# A helical minibinder against a DUF5318 domain

An aspartate in a loop stands out at this site on the DUF5318 domain-containing protein, a negative charge on a surface rich in tyrosines and aliphatic side chains. Every structure and binding outcome described here was computed rather than measured.

Target sequence: MQGRIDYRMAKRALVRQVTRGLVGVQDVCDAHPELLRAARNIGTETARTCPICRMADDRADVPIDAETTLREVTYVYGSSLRQRQGHVVWDDEELRLLAEKYPSFTAYRVECCLVCAWSHLVTAELHGTDHRPGRDLAARLEGGG

Starting binder, 89 residues: PSREEQLLEIIRELREKLKGASPEDIVRITKEYADKFKEKATPDTAPAVLEALKAVVAEAAKAPEGDPVLHSLIAKAFFNFLIRYYHMN

The binder met the target mainly through its fourth helix. Each design added swaps to the best binder so far, called the incumbent.

## The supporting helices

The P47K and P64N variant outperformed the starting binder in predicted binding. Neither proline had steadily touched the target. Lys47, in helix 3, now grazed target Ser79, while Asn64 stayed clear. Replacing proline restores a backbone hydrogen-bond donor, which may have steadied the helix. Both swaps were kept.

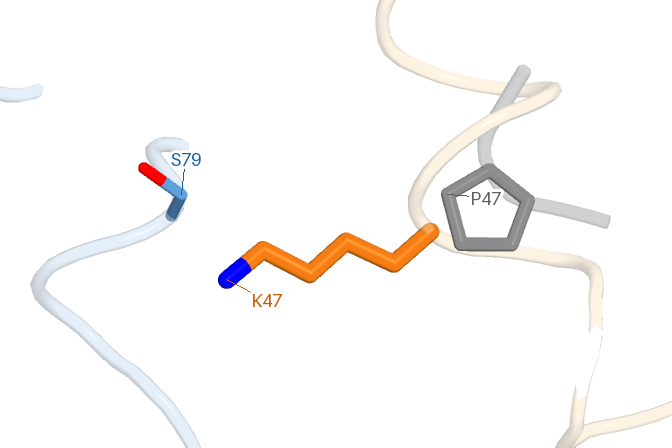
P47K near target Ser79, with the old side chain gray, the new one orange and the target residue blue. In every panel, a dashed line is a polar contact in that particular model; the text follows the consensus of the predictions, so the two can differ.

With A34L and A48E in place, the binder was predicted to bind far better. Neither position had a steady target contact before or after, and binder Val27 and Lys31 lost their packing and salt bridge with target Asp27, so the contacts do not explain the gain. Leucine may have improved the binder's internal packing. This design became the incumbent.

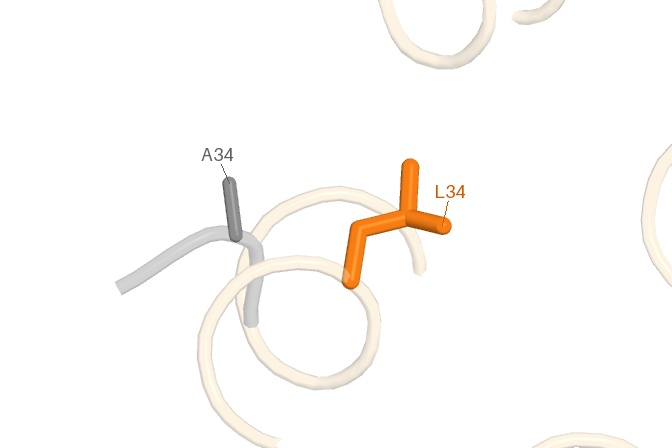
A34L, with no target residue close enough to draw.

I26A and L70A rendered the modelled binder stickier toward the target. These positions, in helices 2 and 4, also lay off the interface, and no contact changed. Smaller side chains perhaps let the helices settle together differently. Both swaps were carried forward.

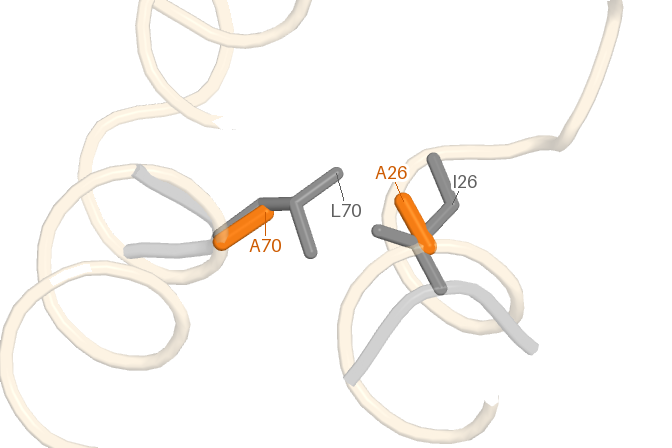
I26A and L70A, with no target residue near enough to show.

## Along helix 4 to the tyrosine patch

Once K31P and V69N were present, the binder's predicted hold loosened, so the incumbent stayed. Val69 had rested against target Ala13, Leu14 and Gln17. Asparagine gave up Gln17 and hydrogen-bonded to the Leu14 backbone. Pro31 lost lysine's faint contact with target Asp27 and may have strained helix 2, while binder Asn80 lost its hydrogen bond to target Asp30.

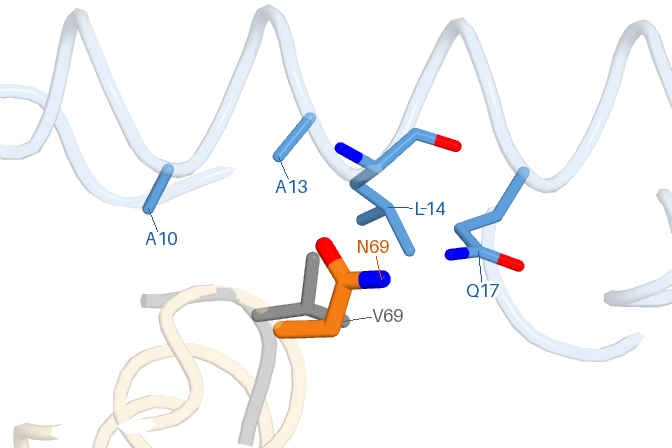
V69N beside target Ala10, Ala13, Leu14 and Gln17.

After I83M and Y86F, computed affinity was on a par with the incumbent's. Methionine preserved isoleucine's packing against target His32, Glu34, Leu35 and Tyr75. Phe86 still met target Tyr77 and Gln85 but lacked the hydrogen bond to Gln85, suggesting that the ring mattered more than the hydroxyl. Neither swap was kept.

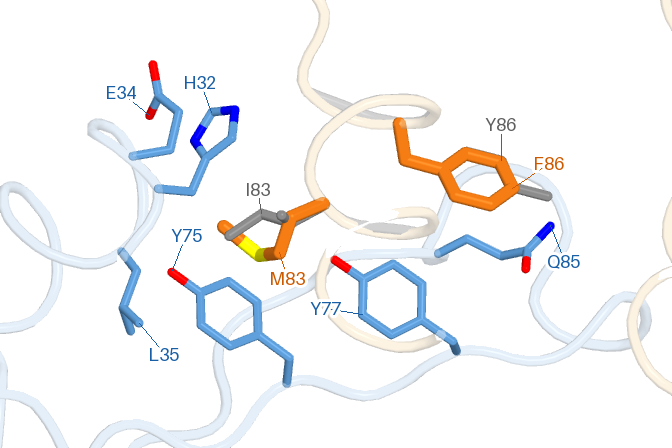
I83M and Y86F with target His32, Glu34, Leu35, Tyr75, Tyr77 and Gln85.

The K31A and F79S variant fell far short of the incumbent in predicted binding. Binder Phe79 had nestled among target Tyr75, Tyr77, Tyr108, Val110 and Leu121, whereas Lys31 only brushed target Asp27. The new complex could not be modelled reliably, but a small polar serine would probably leave that hydrophobic pocket unfilled.

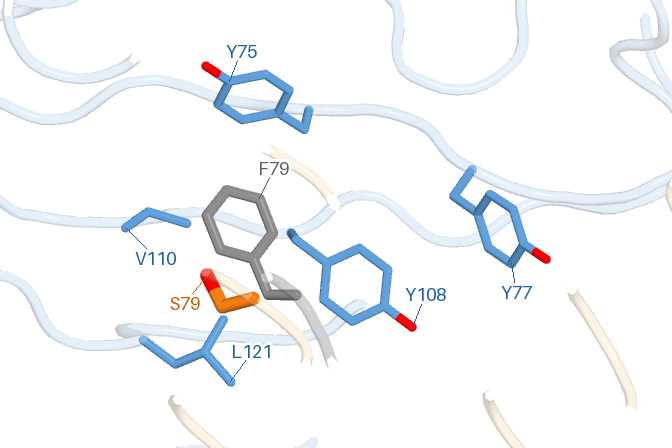
F79S among target Tyr75, Tyr77, Tyr108, Val110 and Leu121.

With F79M and L82F in place, the binder was expected to bind far worse. Met79 reached target Val110 and Leu121 but none of the pocket's tyrosines. Phe82 kept target Tyr77 and traded Tyr108 for Gly86. Both replacements were hydrophobic, which suggests that shape mattered here as well.

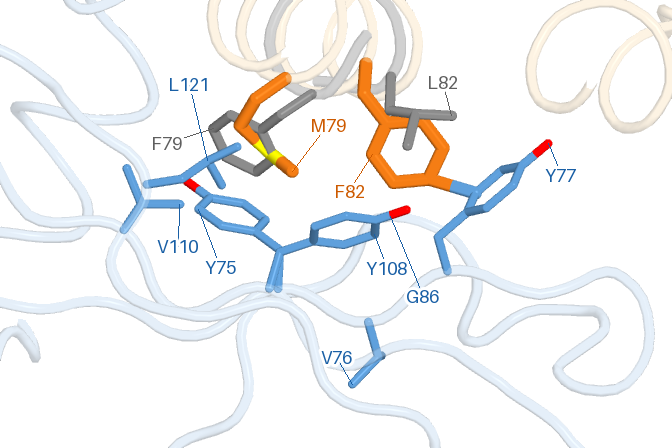
F79M and L82F with target Tyr75, Tyr77, Gly86, Tyr108, Val110 and Leu121.

V69N and H71L made the binder far less sticky in the prediction. Asn69 again bonded to the backbone of target Leu14, this time without packing against that residue, and Leu71 lost histidine's contact with target Ile5. Both designs containing V69N had fared poorly, hinting that the target helix preferred a nonpolar partner, though neither isolated the swap.

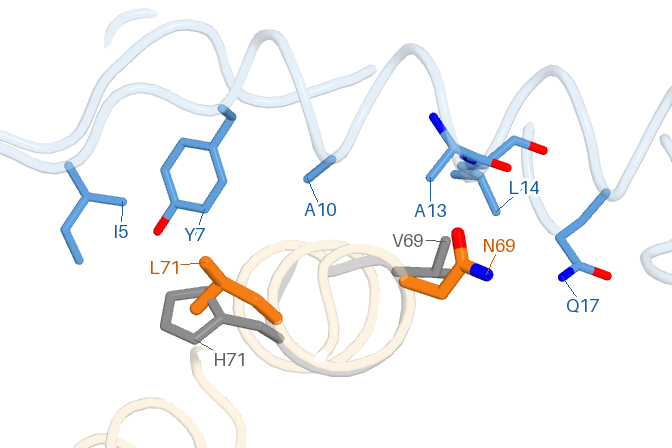
V69N and H71L near target Ile5, Ala13, Leu14 and Gln17.

## The rim of the interface

With F78H and H87Y present, the predicted hold stayed about the same, and the incumbent was retained. Either ring at binder position 78 only skimmed target Tyr108. Tyr87 still leaned on target Glu34 but lost histidine's packing and backbone hydrogen bond with Gly86. These edge positions seemed able to accept another ring.

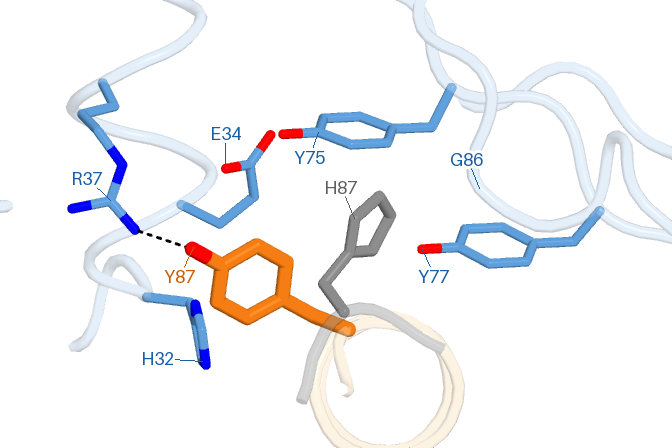
H87Y near target Glu34, Tyr75, Tyr77 and Gly86.

After E51M and K54V, the binder showed a large loss in predicted affinity. Glu51 had hydrogen-bonded to target Ser79, which methionine merely grazed, and Val54 lost lysine's slight contact with target Thr106. Polar side chains probably suited this stretch of helix 3, which faced hydroxyl-bearing residues.

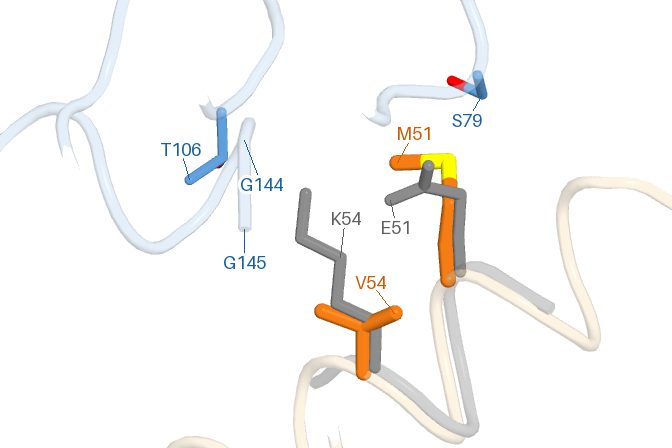
E51M and K54V near target Ser79 and Thr106.

The V69L and F78I variant greatly underperformed the incumbent in modelled binding. Leu69 kept target Leu14 and Gln17 but lost Ala13, and Ile78 no longer reached target Tyr108. Binder Glu51 also lost its bond to target Ser79. Even conservative changes of shape may have disturbed how the binder sat.

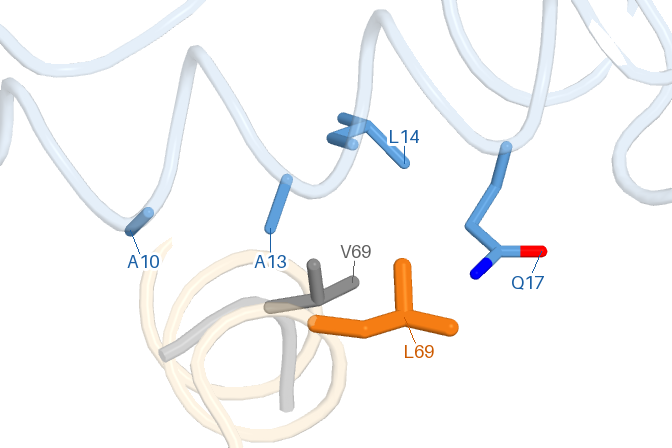
V69L beside target Ala10, Ala13, Leu14 and Gln17.

## The aspartate loop and the central face of helix 4

With S72T and K76M in place, the binder was predicted to bind far worse. Lys76 had formed a salt bridge with target Asp30 and a hydrogen bond to the backbone of target Ser119. Uncharged methionine instead lay against target Ser119, His120 and Leu121. Thr72 met target His120 where serine had met Tyr7. The whole binder shifted, and its Asn80 lost the bond to Asp30.

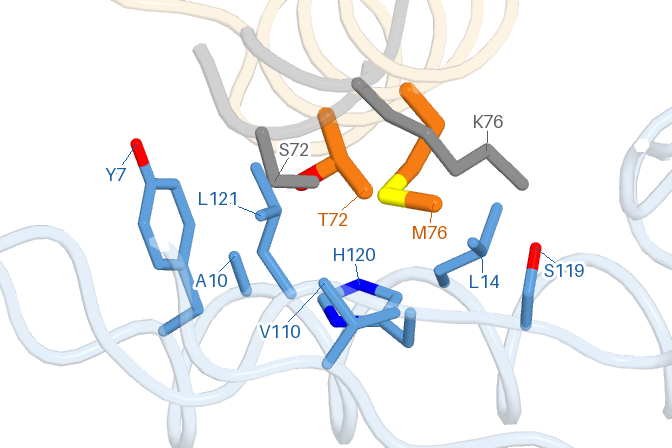
K76M and S72T with target Tyr7, Ser119, His120 and Leu121.

K76L and L82M left the modelled binder much less sticky. Met82 preserved leucine's contacts with target Tyr77 and Tyr108, but Leu76 only brushed target Ser119 and Leu121. Target Asp30 lost both its salt bridge and its bond with binder Asn80, making removal of the lysine the likelier cause.

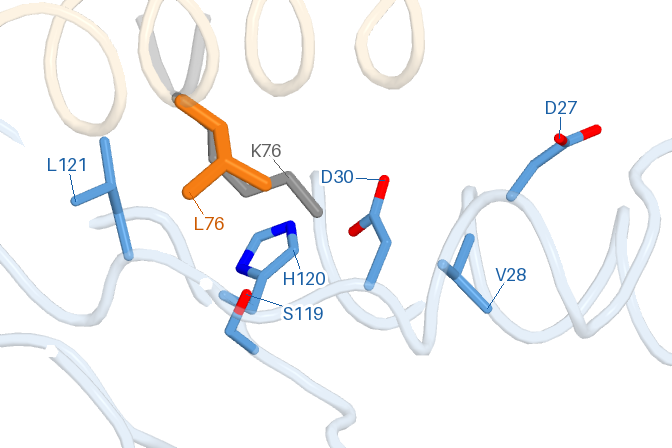
K76L near target Asp30, Ser119, His120 and Leu121.

Given L82W and Y86S, the binder's computed hold loosened. Bulky Trp82 kept target Tyr77 but exchanged Tyr108 for Gln85. Ser86 bonded to the backbone of target Gln85, without the old ring's packing against Tyr77 and Gln85. Binder Ile83 also came away from target Glu34 and Leu35. The new hydrogen bond apparently could not repay the lost packing.

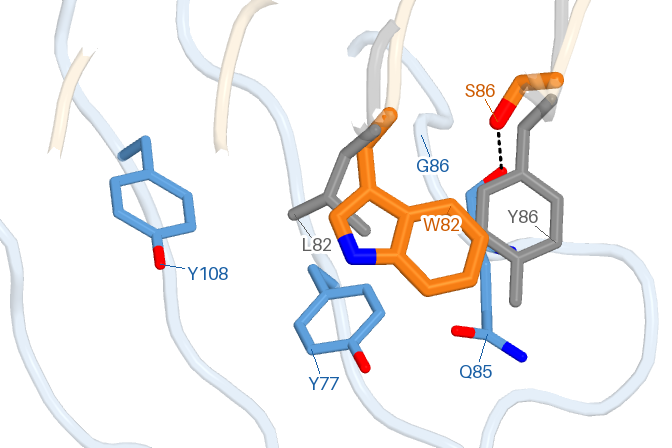
L82W and Y86S with target Tyr77, Gln85, Gly86 and Tyr108.

After K76L and L82P, predicted affinity dropped far below the incumbent's. No dependable binding arrangement emerged, so the new contacts were unknown. Leucine cannot pair its side chain with target Asp30 as lysine did, and proline probably distorted helix 4 where Leu82 had met target Tyr77 and Tyr108.

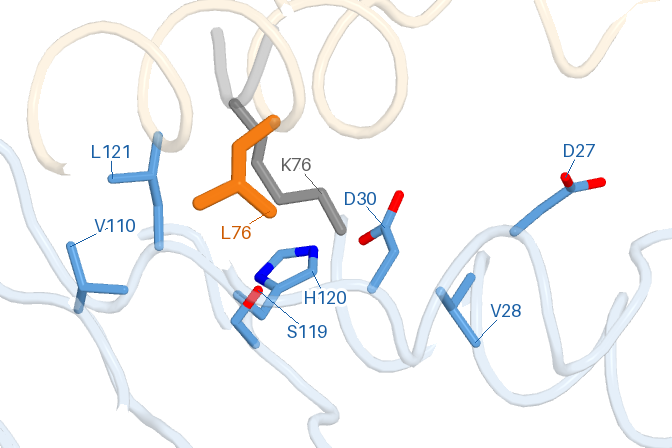
K76L with target Asp30, Val110, Ser119 and Leu121.

The L73H and K76L variant trailed the incumbent by a wide margin in predicted binding. His73 still touched target Leu14, as leucine had. Leu76 made only glancing contact with target Ser119, His120 and Leu121, and binder Asn80 again let go of target Asp30. That recurring loss suggested that Lys76 also helped hold Asn80 and Asp30 together.

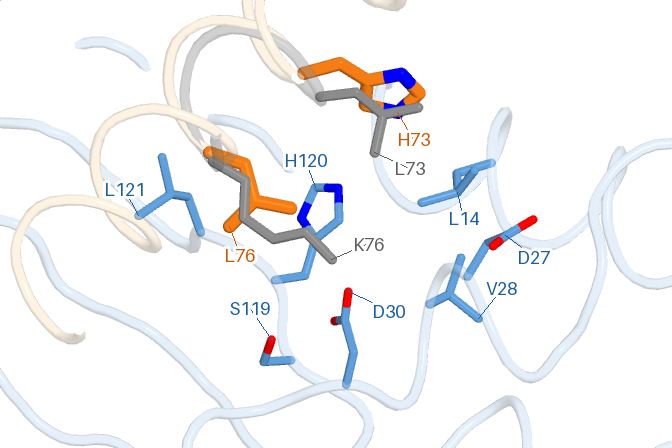
K76L and L73H near target Leu14, Asp30, Ser119 and His120.

With A75L and N80R in place, the binder was expected to bind much worse. Leu75 added target Leu121 to alanine's contact with Tyr7. Arg80 bonded to the backbone of target Asp30 and lay against His32, forming no salt bridge despite its charge. Binder Glu51 lost its bond to target Ser79. The larger side chains may have crowded a close-fitting surface.

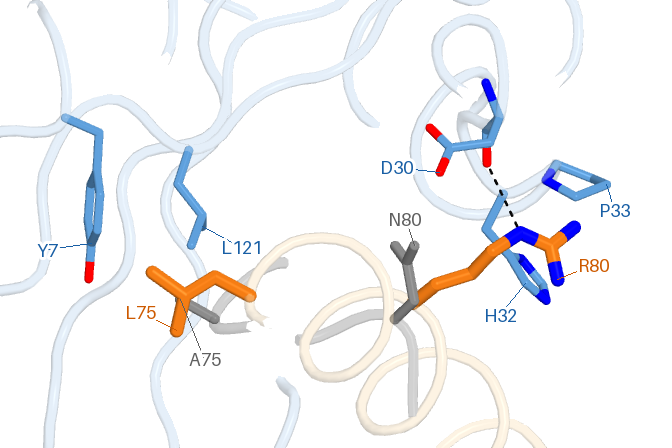
A75L and N80R with target Tyr7, Asp30, His32 and Leu121.

E51V and F79M rendered the binder far less sticky in the model. Val51 could not replace glutamate's hydrogen bond to target Ser79. Met79 retained most of its pocket this time, missing target Tyr77, but the binder shifted and its Leu82 lost target Tyr108. A flexible chain may have seated the helix less well than a flat ring, though either swap could have been responsible.

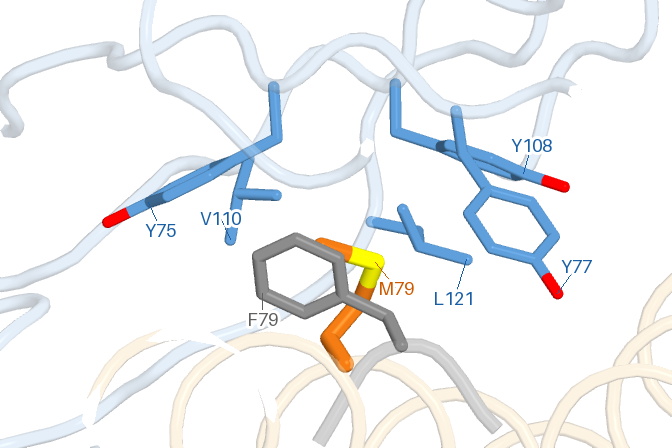
F79M among target Tyr75, Tyr77, Tyr108, Val110 and Leu121.

Once V69I and N80V were present, the predicted hold loosened greatly. The binder could not be placed on the target with confidence. Valine's side chain cannot supply Asn80's hydrogen bond to target Asp30, and isoleucine may have been too bulky where Val69 had met target Ala13, Leu14 and Gln17.

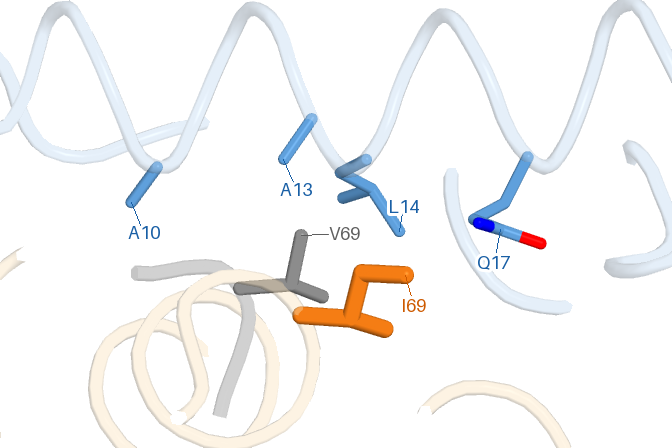
V69I beside target Ala10, Ala13, Leu14 and Gln17.

## The whole interface

The best design carried I26A, A34L, P47K, A48E, P64N and L70A. It was predicted to bind far better than the start, with a confidently modelled interface.

Final sequence: PSREEQLLEIIRELREKLKGASPEDAVRITKEYLDKFKEKATPDTAKEVLEALKAVVAEAAKANEGDPVAHSLIAKAFFNFLIRYYHMN

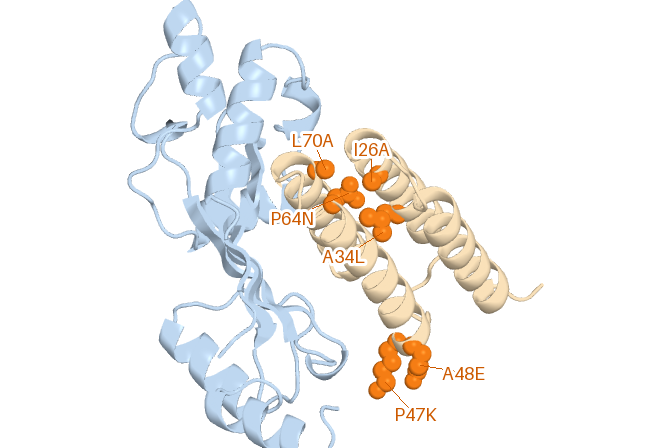
The final complex, with the target pale blue, the binder pale orange and side chains that differ from the start as orange spheres.

The predictions favored keeping the binding face of helix 4 and adjusting the scaffold behind it, since every retained swap lay at a position that began without steady target contact. Swaps came in pairs, so preferences at single positions remain inferences.

At the center, the predictions favored a positive Lys76 and a compact, polar Asn80 facing target Asp30, with an aromatic Phe79 in the tyrosine-lined pocket. Around these, they favored a small nonpolar side chain at binder position 69, medium hydrophobic ones at 82 and 83, a ring at 86, and a hydrogen-bond partner at 51 for target Ser79. Binder positions 78 and 87 tolerated other rings. The models argued against making 51, 76 or 80 hydrophobic, removing the ring at 79, enlarging 75 and 80 together, or introducing proline into the helices.